User: What surface does the binder cover on this target, a DUF4363 family protein from Bacillaceae?

Target sequence: MLKRLFQIMVIMSLITGCSATKETKETFHDQLSQLELSVNTGDWKQAKEQVKKIKKQYDRDLWKMQLLGEDNVYDMIPTSINQLKAAVKTQNRDEIIKQMETIKSYLSAIFGNQNK

Starting minibinder: DAIELIRIVARYYAELRRLLRRARRSGDDDDYRTARRAVLRFRRRLYEAASDLLNSGQGVDPAVVREIVAVAEIALERLRRQVSRALRERRRRQ

Co-folded model of the target and the binder:
Amino acid sequence: MLKRLFQIMVIMSLITGCSATKETKETFHDQLSQLELSVNTGDWKQAKEQVKKIKKQYDRDLWKMQLLGEDNVYDMIPTSINQLKAAVKTQNRDEIIKQMETIKSYLSAIFGNQNK
Amino acid sequence: DAIELIRIVARYYAELRRLLRRARRSGDDDDYRTARRAVLRFRRRLYEAASDLLNSGQGVDPAVVREIVAVAEIALERLRRQVSRALRERRRRQ
């Protein structure tokens, strides 16, 4: 009983830092930055692999988005990832940038801005 | 096992959203107070489920359990704030 209460108190104190959402958001931003680098250097093979990694990261973190986001926000991320995949296949730089910014906007809506 | 904790949290959150939607449709302060009590109840059950998983002997990584609890607490706090805001606004109208 006393050990369980202590464990609960330790868990609660870690939550006040809000670090779990920051790390998730930063991981996605790093993956998007790596995609942008691949596109800017013309490495379209790496760009295709990077989109696959972004999709895998989304699938891994979906449960967080379903818990934190409104239904219509998190449902739009896979649409944007699919559009990003198509834009990479056609080497459409403008559409890649548009979809990257769209994904960043959805992530901010779900996980919040760090300046809060 | 970690997946089972996520499923439990998802069920609690879905029920909380249902209670809040009911309160918004009814406009009844008792429905808002029911949602507020449910937030507190589910928070207690969250910590009990997390503690039980950590003590289960299944070798679950405590860092994974802490992450699930941290995300769940953010979601619960957002719902708590929505209920509190709604009750404050109703008091101002009266």

Model: The site is mostly helical, combining a greasy stretch near the target's N-terminus, a helix end and loop in mid-chain, and a few residues near the C-terminus. All structures and binding outcomes here are computed, not measured. The starting design, our first baseline, has no reliably predicted placement on the target.

User: The first trial changes the binder's Y to K at position 13. What happens?

Model: Computed binding goes up sharply, and this becomes the baseline. With the binder now settled, K13 in its first helix hydrogen-bonds to the backbone of target Q66 and G69 and rests against L67. Lysine's flexible, positive tip probably suits the carbonyls exposed where that target helix ends.

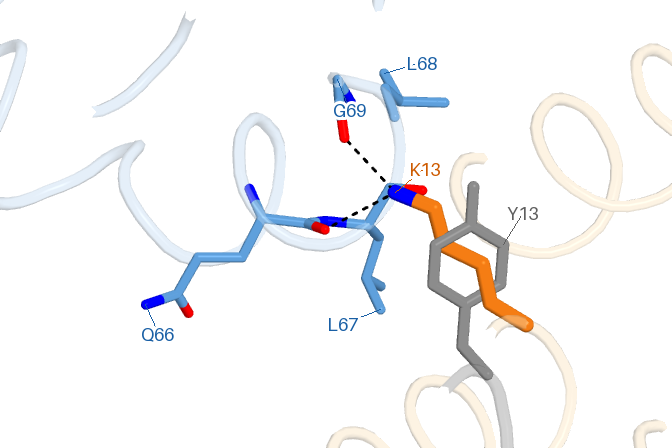
Y to K at binder position 13 beside target Q66, L67, L68 and G69, with the old side chain gray, the new one orange and target residues blue. Dashes in these pictures mark polar contacts in a single prediction; some don't hold up in repeat predictions, and the text doesn't count them.

User: What about A to Y at position 70?

Model: It is predicted to be deleterious. A70, in the binder's third helix, has no consistent contact. Tyrosine reaches target L14 and T21, and binder Y47 picks up target Q7, but the binder shifts, perhaps to accommodate the ring.

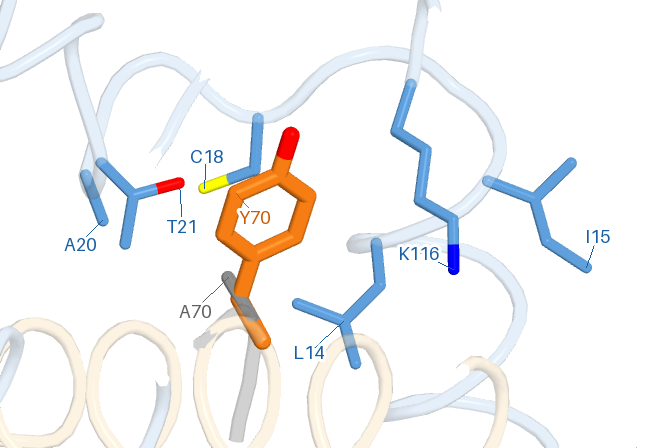
A to Y at binder position 70, near target L14, C18 and T21.

User: And I to L at position 6, with R to K at position 78?

Model: The pair is expected to give a weaker binder. Either residue at binder position 6 lies against target W63, and either at 78 hydrogen-bonds to the backbone of target L68 and I110. These unchanged contacts don't explain the loss.

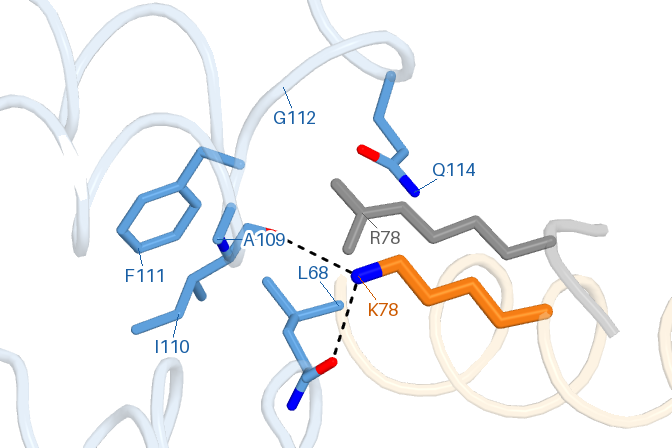
R to K at binder position 78, near target L68, I110 and F111.

User: How about R to K at position 66 and A to Q at position 75?

Model: Together they are predicted to destabilize the complex. Binder R66 has no regular partner, and lysine only grazes target S13. Glutamine at 75 brushes target L67 and L68, as alanine does. The binder moves, though neither substitution can be singled out as the cause.

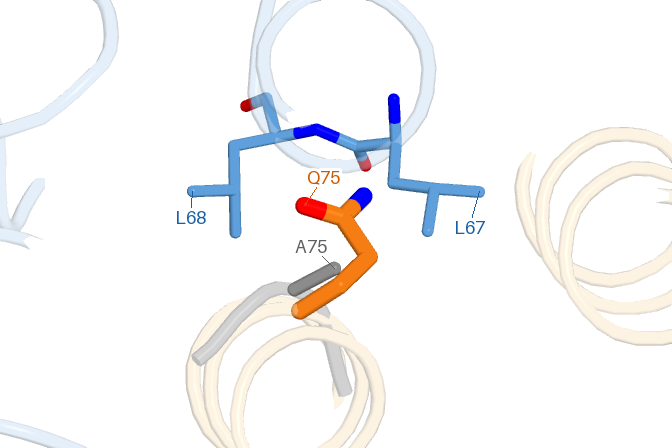
A to Q at binder position 75, beside target L67 and L68.

User: What does L to W at position 54 do?

Model: It is predicted to be neutral, so the baseline keeps L54. That leucine, in the binder's second helix, stays clear of the target, whereas tryptophan lies against target F6 and M9. Extra greasy contact here brings no evident gain.

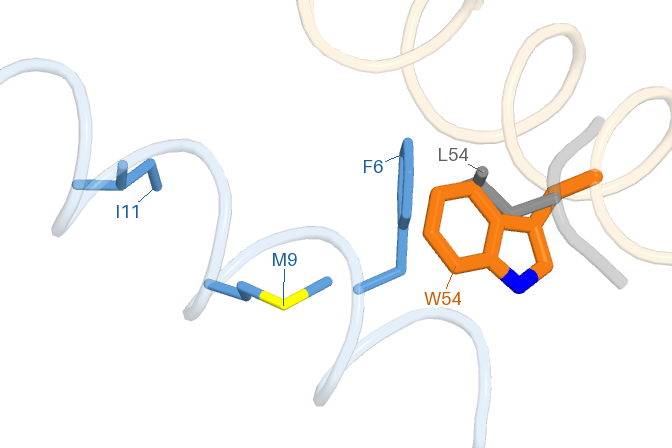
L to W at binder position 54, near target F6, M9 and I11.

User: Suppose we change E to D at position 48 and A to F at position 70?

Model: Computed binding goes down. Neither original residue has a lasting contact. Binder D48 forms a salt bridge with target K3, F70 meets target L14 and S19, and binder E67 reaches target A20. Yet the binder is displaced, as with tyrosine at 70, which suggests that a ring fits poorly there.

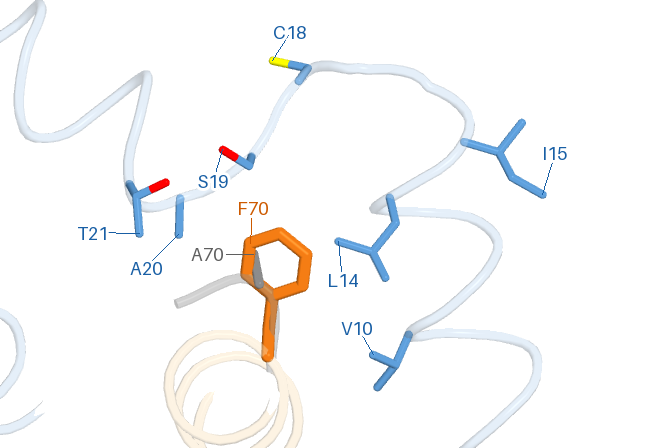
A to F at binder position 70, near target L14, S19 and T21.

User: What of R to Y at position 17, plus A to I at position 75?

Model: This trial is predicted to be harmful. Binder R17 forms a salt bridge with target E70, which uncharged tyrosine hardly reaches. Isoleucine at 75 presses on target L67 more than alanine does, but the binder shifts, V71 loses target K64, and R78 loses its bond to the backbone of target I110. Lost charge, added bulk or both could be responsible.

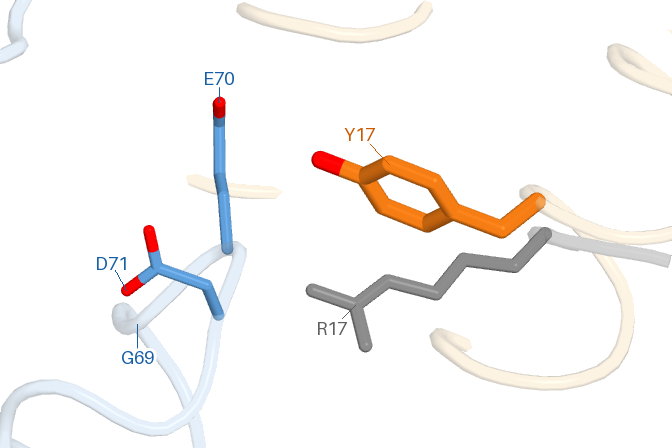
R to Y at binder position 17, near target G69, E70 and D71.

User: And A to K at position 10?

Model: That is predicted to be beneficial, and it joins the baseline. Alanine only skims target L67, while lysine lies along target Q66 and hydrogen-bonds to it. One turn from binder K13, it plausibly adds a second hold on the same helix end.

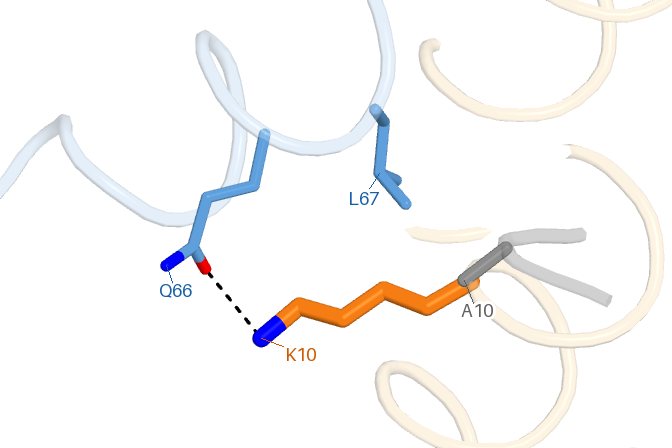
A to K at binder position 10, beside target Q66 and L67.

User: What if we change K to A at position 10 and R to N at position 44?

Model: The result is expected to be a much weaker binder. The bond to target Q66 disappears, and asparagine loses arginine's contact with target F6. As the binder shifts, its R43 leaves target V10 and its Y47 leaves F6 and S13. New contacts, including a salt bridge from binder R17 to target D71, don't compensate. The drop exceeds the earlier gain from K10, so losing R44 probably matters too.

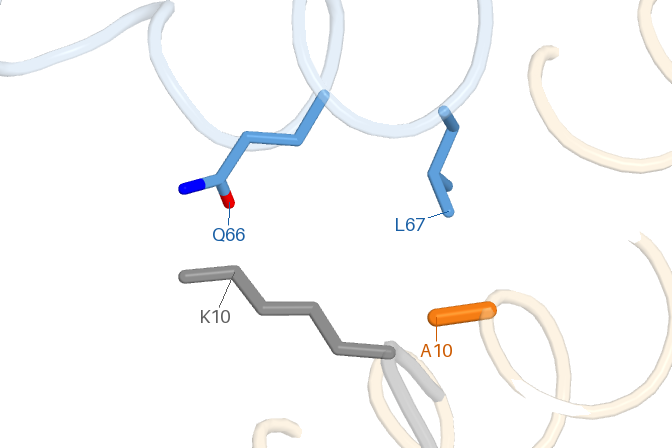
K to A at binder position 10, beside target Q66 and L67.

User: How does A to K at position 72 fare?

Model: It is predicted to be strongly deleterious. Binder A72 sits at the fringe of target L67, and with lysine the binder has no dependable placement. There may be too little room for a long, charged side chain.

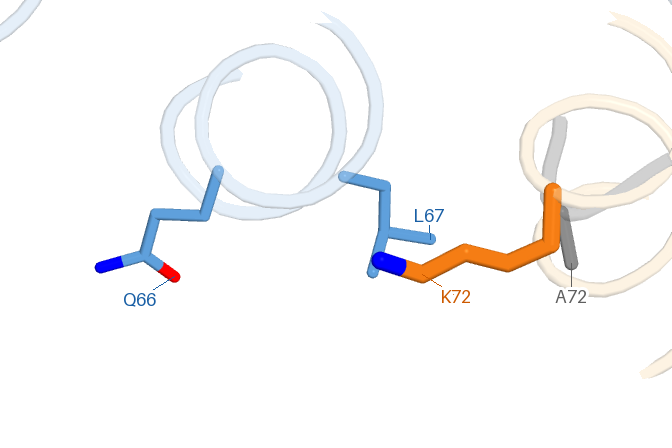
A to K at binder position 72, overlaid on the baseline's pose, near target Q66 and L67.

User: And R to Q at position 17, with R to K at position 81?

Model: Computed binding falls. Glutamine replaces the salt bridge to target E70 with a hydrogen bond, while neither residue at 81 engages the target. Binder I74 gains target T21, and binder E73 loses target L14. The missing charge at 17 is a likely cause, though it isn't tested alone.

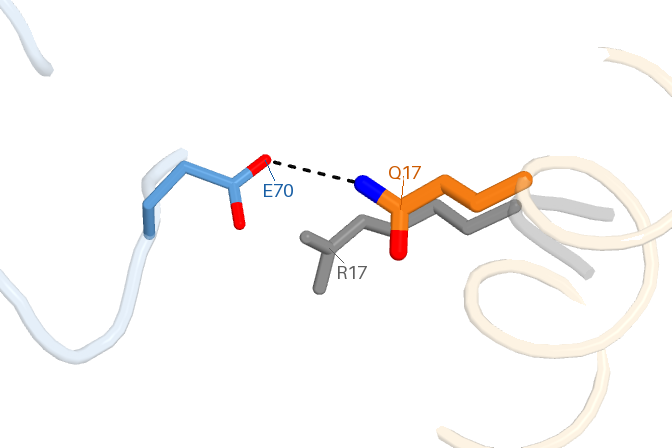
R to Q at binder position 17, beside target E70.

User: What about A to E at position 72 and A to V at position 75?

Model: They are predicted to destabilize the complex severely. Both alanines lightly touch target L67, with A75 also near L68, and the variant has no convincing docked position. Since lysine at 72 does the same alone, crowding there is plausible with either charge, but valine may contribute.

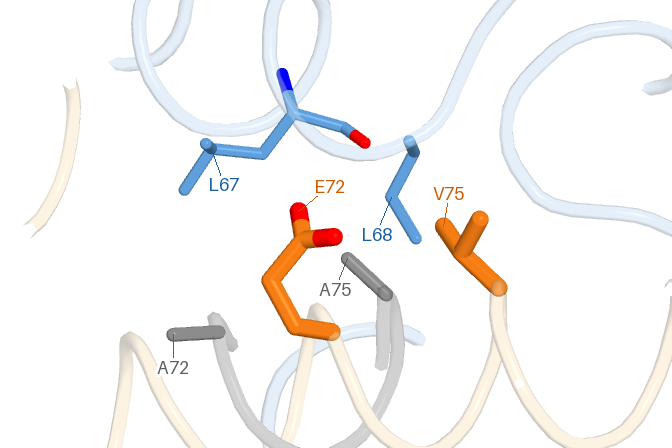
A to V at binder position 75 and A to E at position 72, near target L67 and L68.

User: How about R to I at position 43 and V to Q at position 71?

Model: This pair is predicted to be very harmful, leaving the binder's placement uncertain. In the baseline, R43 lies across target F6 and V10, and V71 nestles among target W63, K64, L67 and L68. A polar amide in that greasy hollow is probably costly, although the shorter side chain at 43 may also hurt.

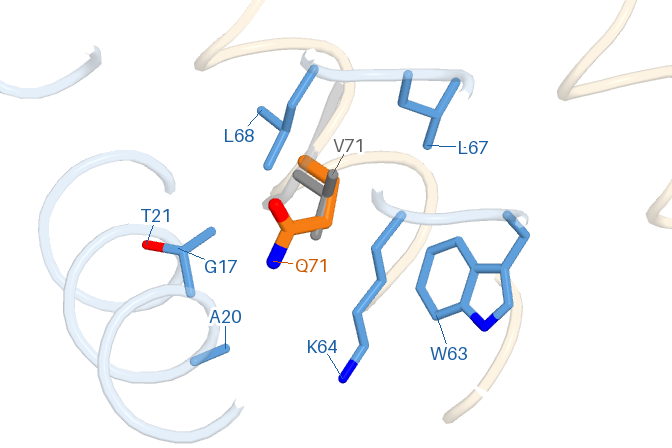
V to Q at binder position 71, among target W63, K64, L67 and L68.

User: What comes of V to A at position 9 with E to Y at position 73?

Model: They are predicted to stabilize the complex, and both enter the baseline. Alanine keeps valine's contact with target L67. At 73, glutamate against target S13 and L14 gives way to tyrosine against M9, V10 and S13. Binder A75 now sits firmly on target L67, while binder Y47 gives up target V10 and its hydrogen bond to S13. A ring probably suits this nonpolar stretch better than an acid, but the two substitutions share the credit.

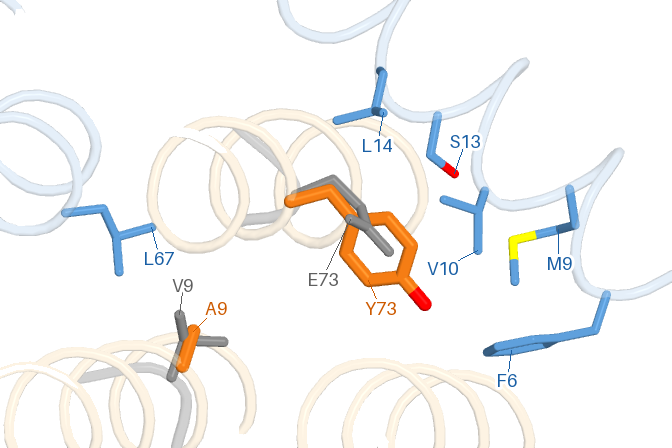
E to Y at binder position 73 and V to A at position 9, near target M9, V10, S13 and L67.

User: And I to Q at position 74?

Model: It is expected to make a weaker binder. Isoleucine fits against target L14, G17, C18 and L68. Glutamine keeps only L68 and adds a hydrogen bond to T21. The binder shifts, its R78 settling on L68 while its R43, Y47 and A70 lose target V10, M9 and T16, respectively. The polar bond apparently can't replace the hydrophobic fit.

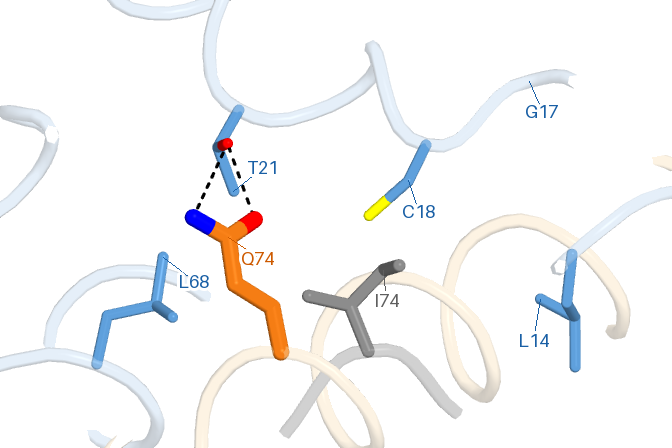
I to Q at binder position 74, among target L14, G17, C18, T21 and L68.

User: What does K to E at position 13 do?

Model: Computed binding drops steeply. In the baseline, lysine hydrogen-bonds to the backbone of target Q66, L67 and G69, whereas glutamate merely grazes Q66 and L67. A carboxylate can't donate hydrogen bonds to carbonyls, and nearby target E70 may repel it.

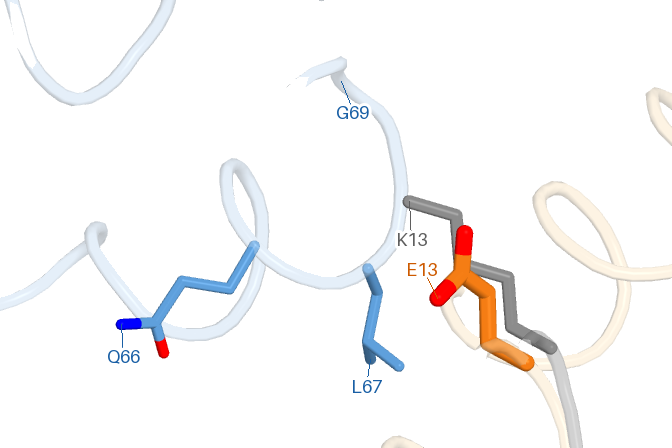
K to E at binder position 13, near target Q66, L67 and G69.

User: Which design is best overall, and what does this target want?

Model: The best carries Y to K at position 13, A to K at position 10, V to A at position 9 and E to Y at position 73. It has a confidently modelled interface and is predicted to bind far better than the start.

Final sequence: DAIELIRIAKRYKAELRRLLRRARRSGDDDDYRTARRAVLRFRRRLYEAASDLLNSGQGVDPAVVREIVAVAYIALERLRRQVSRALRERRRRQ

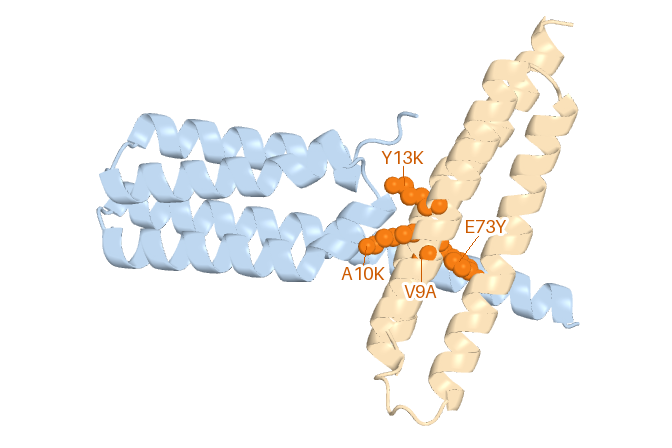
The final complex, with the target pale blue, the binder pale orange and side chains that differ from the start as orange spheres.

The predictions favor positive hydrogen-bond donors around the target's mid-chain helix end: binder K13 at the backbone of Q66, L67 and G69, K10 at Q66, and probably R17 at E70. Binder R78 similarly holds the backbone of target L68, I110 and F111.

They also favor a hydrophobic core, with binder V71 and I74 against the patch around target L68, I6 and I68 on target W63, and A9 on target L67. Binder Y73, Y47 and the long stems of R43 and R44 cover the target's N-terminal helix, though their individual contributions are less certain.

The models argue against an acid at binder position 13, polar replacements at 74 and probably 71, and rings at 70. They favor keeping alanine at 72 and, more tentatively, at 75. Added contacts that move the binder off its existing fit tend to lower predicted binding.